The target is a bacterial LexA repressor DNA-binding domain-containing protein.

Target sequence: MDCKNKCGGSKKALTEEQKKVLKAMAGLTDPSPCKDIAAAAGLESKSVSCRLRSLKNKGYVDSPQRCRYMITEAGRSAAADAE

Starting minibinder: PSREERIAEEAVEALAAIMMREVGDEFPREELRSFLADFRRFRRGLMSRRRFRRDMRALREEFLDLVDSRRAKRRIERQFRIIEALV

The two are predicted to dock like this:
């Protein structure tokens, strides 16, 4: 264990909207467009689009096709932890 | 770059400007950049016309969904029509 005053193993906390997006995506079986994810999450498409980029940068979301998004295994773990 | 590539680059730059104004710095910039790269792959024969058209339609639909202004939507559609004419 590193004791140099680092916040060891600290994850950036997911925002409430990021949690909603991940949980909605966990319920979708296929890569989905932003608007469908937004409908599932109860959020505006513009808000979801922004969160998808952030979640993709964190490795929680992947884009296997142009403008189609799906949750990753890391994202599923993060969504489960956020409950 | 070919004339077609320059036209596509200009259209993509126009799309970026529209999206920056309407959505801000958080518009899906990476998707647009990747789309231009795919156009170049299509021109080189490394991506099929059918796949490129499918991807273009997907991007167009997402951009139209993110923008509220009817005028901005028409400007977005115009740029995609310019690119489609090259396909």

All structures and binding effects described here are computed predictions, not measurements.

## Step 1: position 35

The binder gets leucine in place of Phe35, a helix 2 residue that only grazes the target's Arg66. The predicted outcome for binding is a large decline. The variant has no reliable placement on the target, and the swap is dropped. So faint a contact hardly explains this; the ring may instead support the binder's own fold.

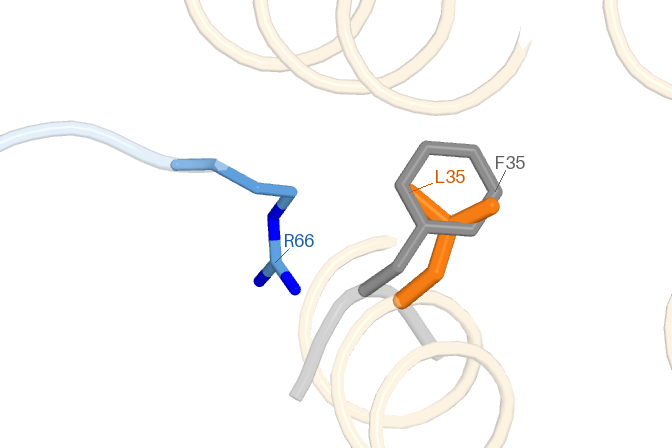
Leucine (orange) in place of Phe35 (gray), with the target's Arg66 in blue. The close-ups each come from a single predicted structure, whose polar contacts are dashed; the text follows the consensus of the predictions, so the two can differ.

## Step 2: position 55

The binder's Asp55, in helix 3, rests against the target's Arg66. With alanine in its place, computed affinity turns out much lower. No convincing complex forms, perhaps because a methyl group offers the arginine neither the reach nor the negative charge of aspartate. Asp55 stays.

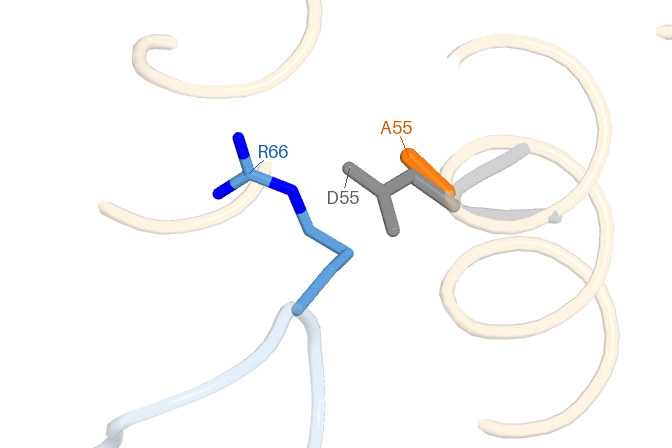
Alanine in place of Asp55, overlaid on the earlier design's pose beside the target's Arg66.

## Step 3: position 23

The binder's Val23, in helix 1, has no lasting contact with the target. The predicted effect of leucine in its place is stronger binding. Leucine lies against the target's Lys46, probably because its extra length reaches the hydrocarbon part of the lysine. This becomes the best design so far.

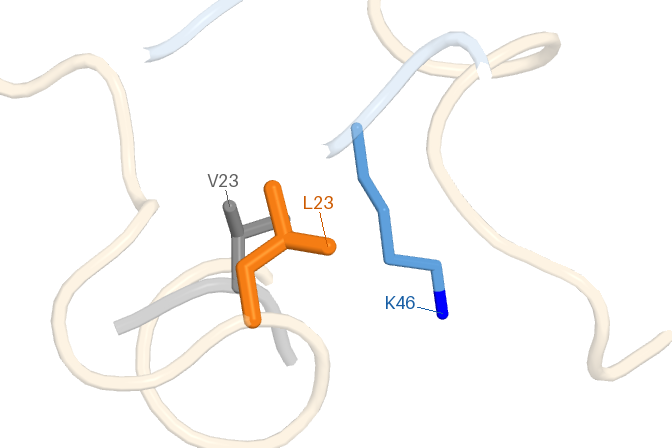
Leucine in place of Val23, with the target's Lys46.

## Step 4: position 62

The binder's Glu62, in helix 3, touches the target's Cys67 and hydrogen-bonds to its Tyr69. With phenylalanine in place of Glu62, the binder is expected to hold on about as tightly as the best design so far. The ring covers the target's Cys34, Ser49 and Cys67, while the binder's Glu31 takes up a hydrogen bond to Tyr69. Broader packing may simply offset the loss of the polar side chain. The swap is not kept.

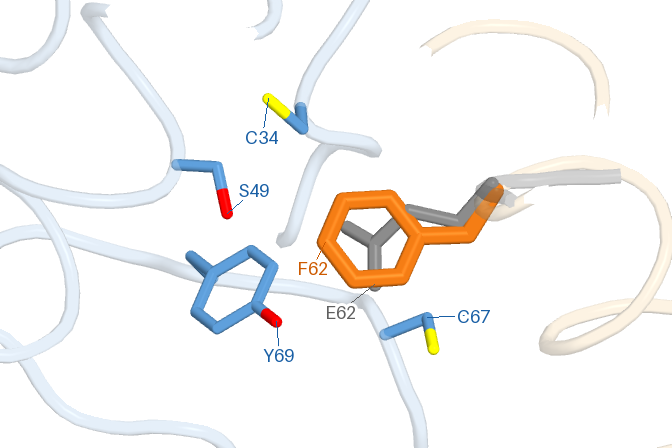
Phenylalanine in place of Glu62, with the target's Cys34, Ser49, Cys67 and Tyr69.

## Step 5: position 31

The binder gets leucine in place of Glu31, a helix 2 residue that holds the target's Arg66 through a salt bridge and a backbone hydrogen bond. The modelled outcome is a steep decline in binding, with no dependable bound arrangement. Leucine cannot pair with a positive charge, which is the likely cause. Glu31 stays.

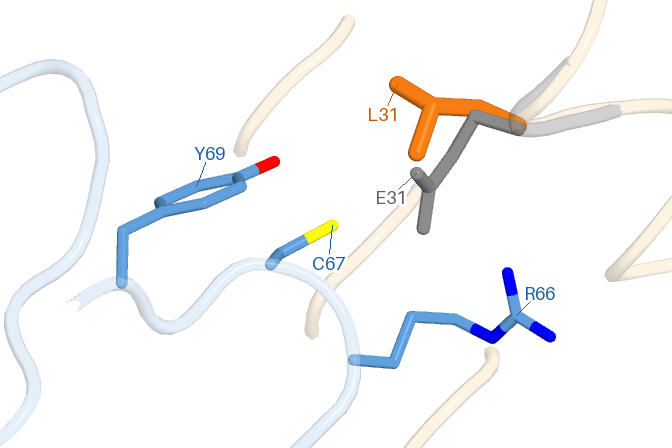
Leucine in place of Glu31, overlaid on the earlier design's pose with the target's Arg66, Cys67 and Tyr69.

## Step 6: positions 38, 62 and 68

This step puts lysine in place of Asp38, leucine in place of Glu62 and tryptophan in place of Asp68. The binder's Asp38 (helix 2) and Asp68 (a loop) form salt bridges with the target's Arg66 and Lys46 respectively, and Glu62 meets the target's Cys67 and Tyr69. Predicted affinity following these swaps turns out far lower.

The binder cannot be placed with confidence, and all three are discarded. Lysine could repel Arg66, but its effect cannot be separated from the others.

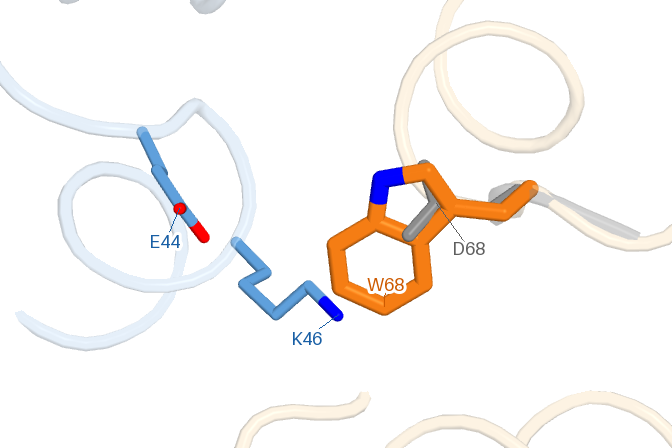
Tryptophan in place of Asp68, overlaid on the earlier design's pose with the target's Glu44 and Lys46.

## Step 7: position 59

The binder's Leu59, in helix 3, sits against the target's Cys67. The expected effect of valine in its place is weaker binding. Valine touches both Cys67 and the neighbouring Arg66, but the binder's Glu31 and Ser34 lose their hydrogen bonds to that arginine. The shorter side chain may change how helix 2 settles on the target. Leu59 stays.

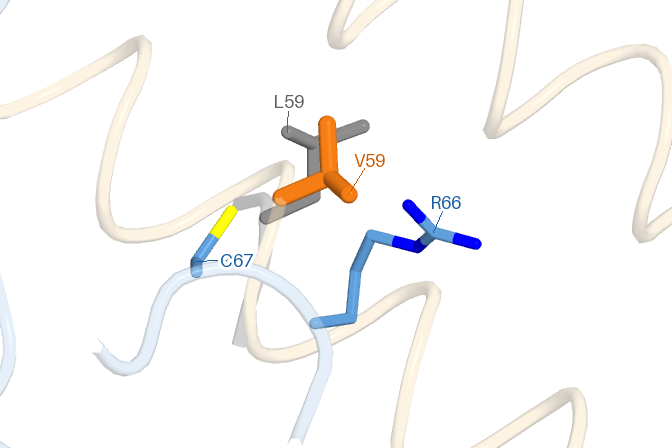
Valine in place of Leu59, with the target's Arg66 and Cys67.

## Step 8: positions 26 and 34

The binder's loop residue Glu26 touches the target's Cys50, and Ser34, in binder helix 2, hydrogen-bonds to the target's Arg66 through both backbone and side chain. With alanine in place of Glu26 and glycine in place of Ser34, the binder is predicted to hold on more tightly than the best design so far.

Ala26 nestles against the target's Lys46, and its backbone hydrogen-bonds to the target's Ser49. Gly34 keeps the backbone bond to Arg66. The binder's Glu31 loses its own but gains a salt bridge to the target's Lys56 and a hydrogen bond to the target's Ser63, while binder Arg29 nears the like-charged target Arg53. A smaller residue 26 may let the loop sit closer, though neither swap is tested alone. Both are carried forward.

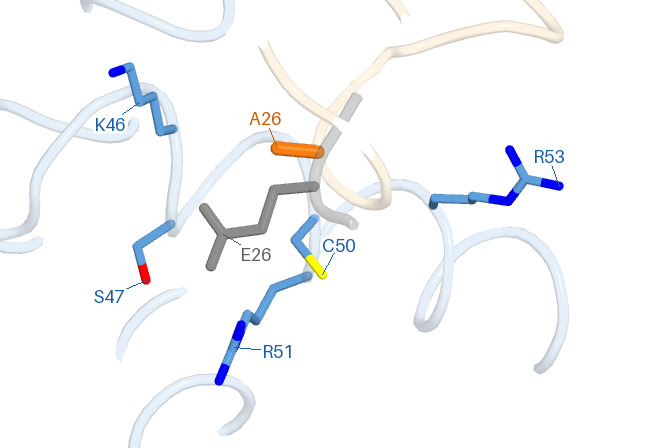
Alanine in place of Glu26, with target residues including Lys46, Cys50 and Arg53.

## Step 9: positions 23, 35 and 62

The binder gets tryptophan in place of Leu23, tyrosine in place of Phe35 and alanine in place of Glu62. Leu23 leans on the target's Lys46, and Phe35 brushes its Arg66. Glu62 touches the target's Cys67 and Tyr69, hydrogen-bonding to that tyrosine and to the target's backbone at Cys34. The computed outcome for binding is a large decline.

No credible complex emerges, and the swaps are dropped. Added bulk at 23 or 35, or lost contacts at 62, could be responsible.

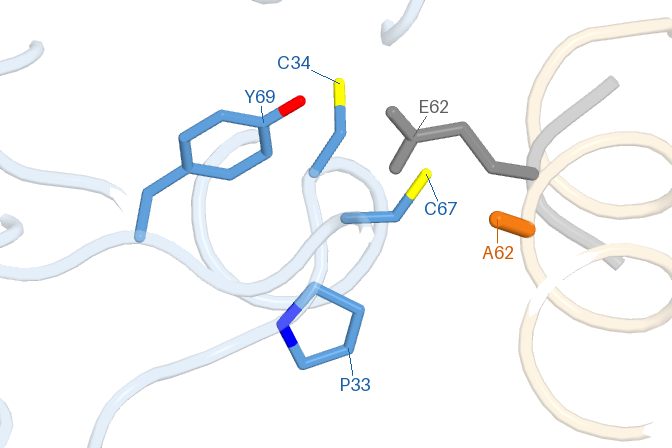
Alanine in place of Glu62, with the target's Pro33, Cys34, Cys67 and Tyr69.

## Step 10: positions 16, 23 and 62

The swaps are glutamate in place of Ala16, alanine in place of Leu23 and phenylalanine in place of Glu62. Ala16, in binder helix 1, has no stable target contact; Leu23 meets the target's Lys46, and Glu62 its Cys34, Cys67 and Tyr69. Modelled affinity turns out higher, making this the best design so far.

Phe62 spreads across the target's Cys34, Ser49, Cys67 and Tyr69, whereas Glu16 and Ala23 make no steady contact. The binder's Glu31 trades the target's Lys56 and Ser63 for a hydrogen bond to Tyr69. Binder Arg29 leaves target Arg53, although binder Arg41 now approaches target Arg66. The ring plausibly suits this largely nonpolar patch, but it made little difference alone in step 4, so the gain belongs to the combination.

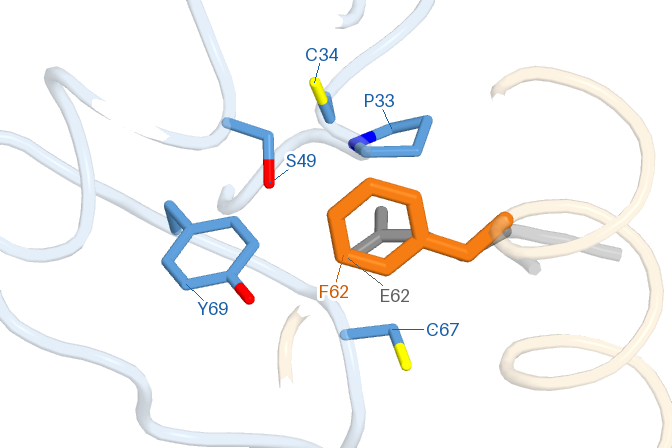
Phenylalanine in place of Glu62, with the target's Pro33, Cys34, Ser49, Cys67 and Tyr69.

## Step 11: position 26

The binder's Ala26 touches the target's Lys46 and bonds through its backbone to the target's Ser49. The predicted effect of leucine in place of Ala26 is much weaker binding. Both contacts survive, and binder Asp68 regains its salt bridge to Lys46, but binder Leu66 comes away from target Ser45. The larger side chain may disturb the fit along this target helix. Ala26 stays.

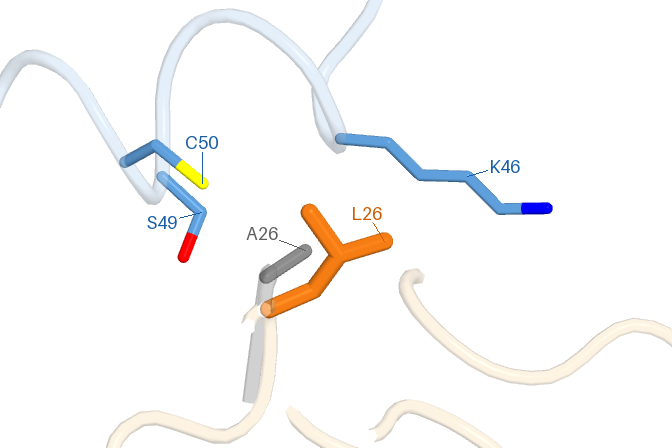
Leucine in place of Ala26, with the target's Lys46, Ser49 and Cys50.

## Step 12: positions 22, 55 and 62

This step puts tyrosine in place of Glu22, glutamine in place of Asp55 and isoleucine in place of Phe62. Glu22, in binder helix 1, skims the target's Lys46, Asp55 rests on its Arg66, and Phe62 covers the patch around its Cys67. After these swaps, the binder is expected to hold on far more loosely than the best design so far.

It finds no reliable position, and nothing is kept. Losing Asp55 is a plausible cause given step 2, though the other swaps may contribute.

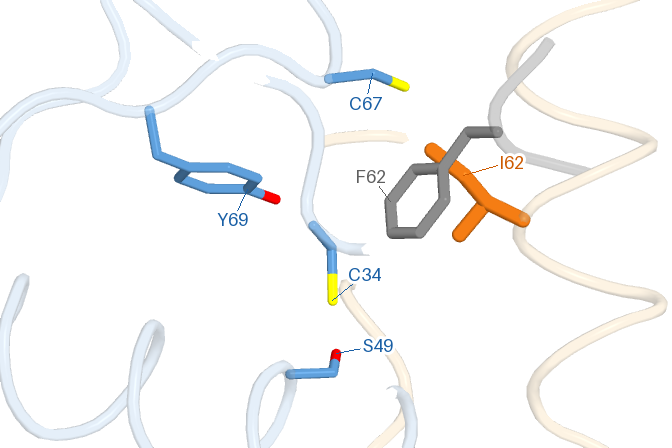
Isoleucine in place of Phe62, with the target's Cys34, Ser49, Cys67 and Tyr69.

## Step 13: position 27

The binder gets aspartate in place of Phe27, a loop residue in marginal contact with the target's Arg53. The predicted outcome is a sharp decline in binding.

Asp27 makes a backbone hydrogen bond to Arg53, the binder's Glu30 and Glu31 form salt bridges with it, and binder Asp68 pairs with target Lys46. However, binder Asp25 loses its backbone bond to Arg53, and Ala26 lets go of the target's Lys46 and Ser49. The new charge pairs apparently cannot make up for an unseated loop. Phe27 stays.

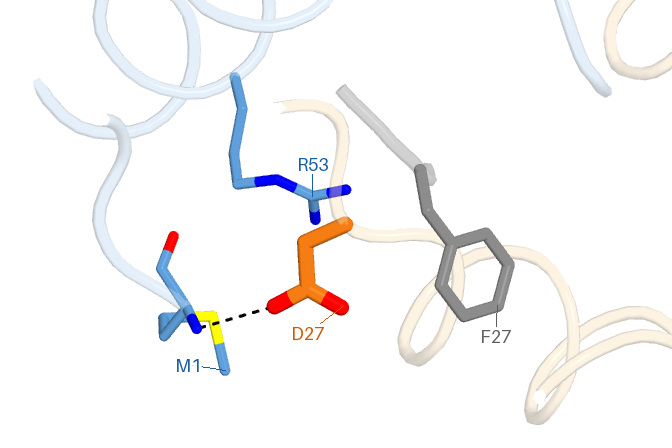
Aspartate in place of Phe27, with the target's Met1 and Arg53.

## Step 14: positions 26 and 34

The swaps are glutamine in place of Ala26, which meets the target's Lys46 and Ser49, and serine in place of Gly34, whose backbone bonds to the target's Arg66. Computed affinity turns out much lower.

Gln26 keeps alanine's contacts, but Ser34 only grazes Arg66, and the binder's Arg41 moves away from that arginine. Bulk at 26 would fit step 11, though the lost backbone bond may also matter. Neither swap is kept.

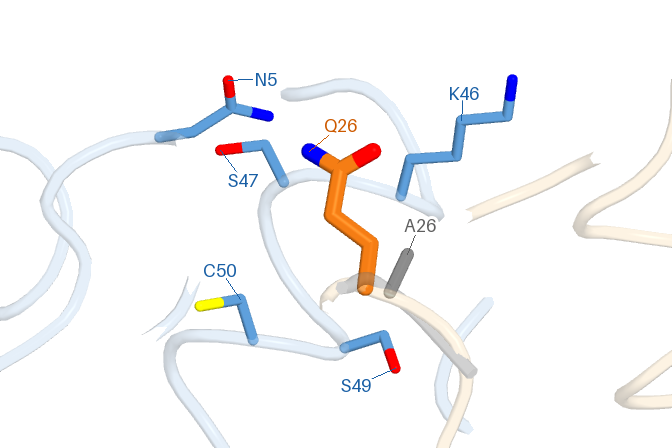
Glutamine in place of Ala26, with target residues including Lys46, Ser49 and Cys50.

## Step 15: position 34

The binder's Gly34 hydrogen-bonds through its backbone to the target's Arg66. With tyrosine in its place, binding is predicted to get neither stronger nor weaker. Tyr34 lies against Arg66 and binder Ala58 reaches target Cys67, but both the backbone bond and binder Glu31's salt bridge to Arg66 disappear. Packing seems to compensate for the polar losses. Gly34 stays.

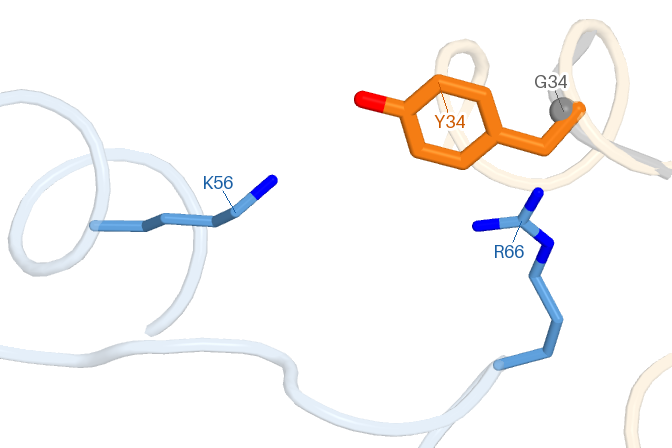
Tyrosine in place of Gly34, with the target's Lys56 and Arg66.

## Step 16: position 27

The binder's Phe27 scarcely reaches the target's Arg53. With methionine in its place, the modelled binder holds on about as tightly as the best design so far. Methionine's contact is equally faint, suggesting that a sizeable nonpolar residue here mainly shapes the loop. The swap is not kept.

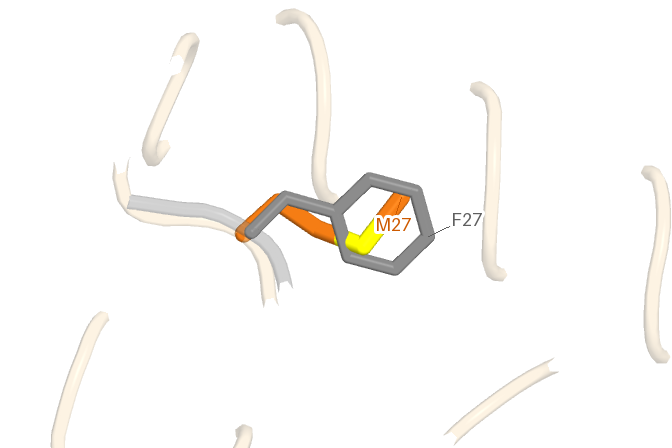
Methionine in place of Phe27, with no target residue near enough to be drawn.

## The resulting design

The best design overall comes from step 10 and is predicted to bind far better than the start, with a confidently modelled interface. It has glutamate in place of Ala16, alanine in place of both Val23 and Glu26, glycine in place of Ser34 and phenylalanine in place of Glu62.

Final sequence: PSREERIAEEAVEALEAIMMREAGDAFPREELRGFLADFRRFRRGLMSRRRFRRDMRALREFFLDLVDSRRAKRRIERQFRIIEALV

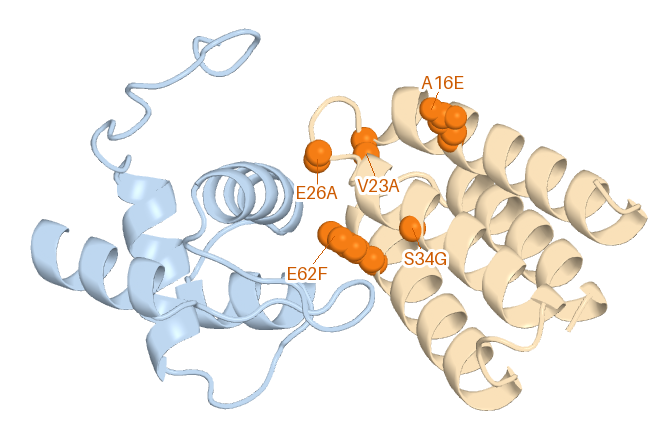
The final complex, with the target pale blue, the binder pale orange and side chains that differ from the start as orange spheres.

The predictions favor a binder that surrounds the target's Arg66 with acidic side chains at 31, 38 and 55, with single swaps supporting Glu31 and Asp55. They favor leucine at 59 against the target's Cys67, while position 62 accepts glutamate or phenylalanine. The binder's Asp65 and Leu66, never varied, cover the target's Lys35, Ser45 and Lys46.

In the binder's loop, the backbone at 25 and 26 bonds to the target's Arg53 and Ser49, and the predictions favor a small residue at 26 beside a large nonpolar one at 27. Position 34 tolerates glycine or tyrosine. The changes to avoid, on these predictions, are bulk at 26, aspartate at 27, leucine at 35, valine at 59 and removal of the acid at 31 or 55.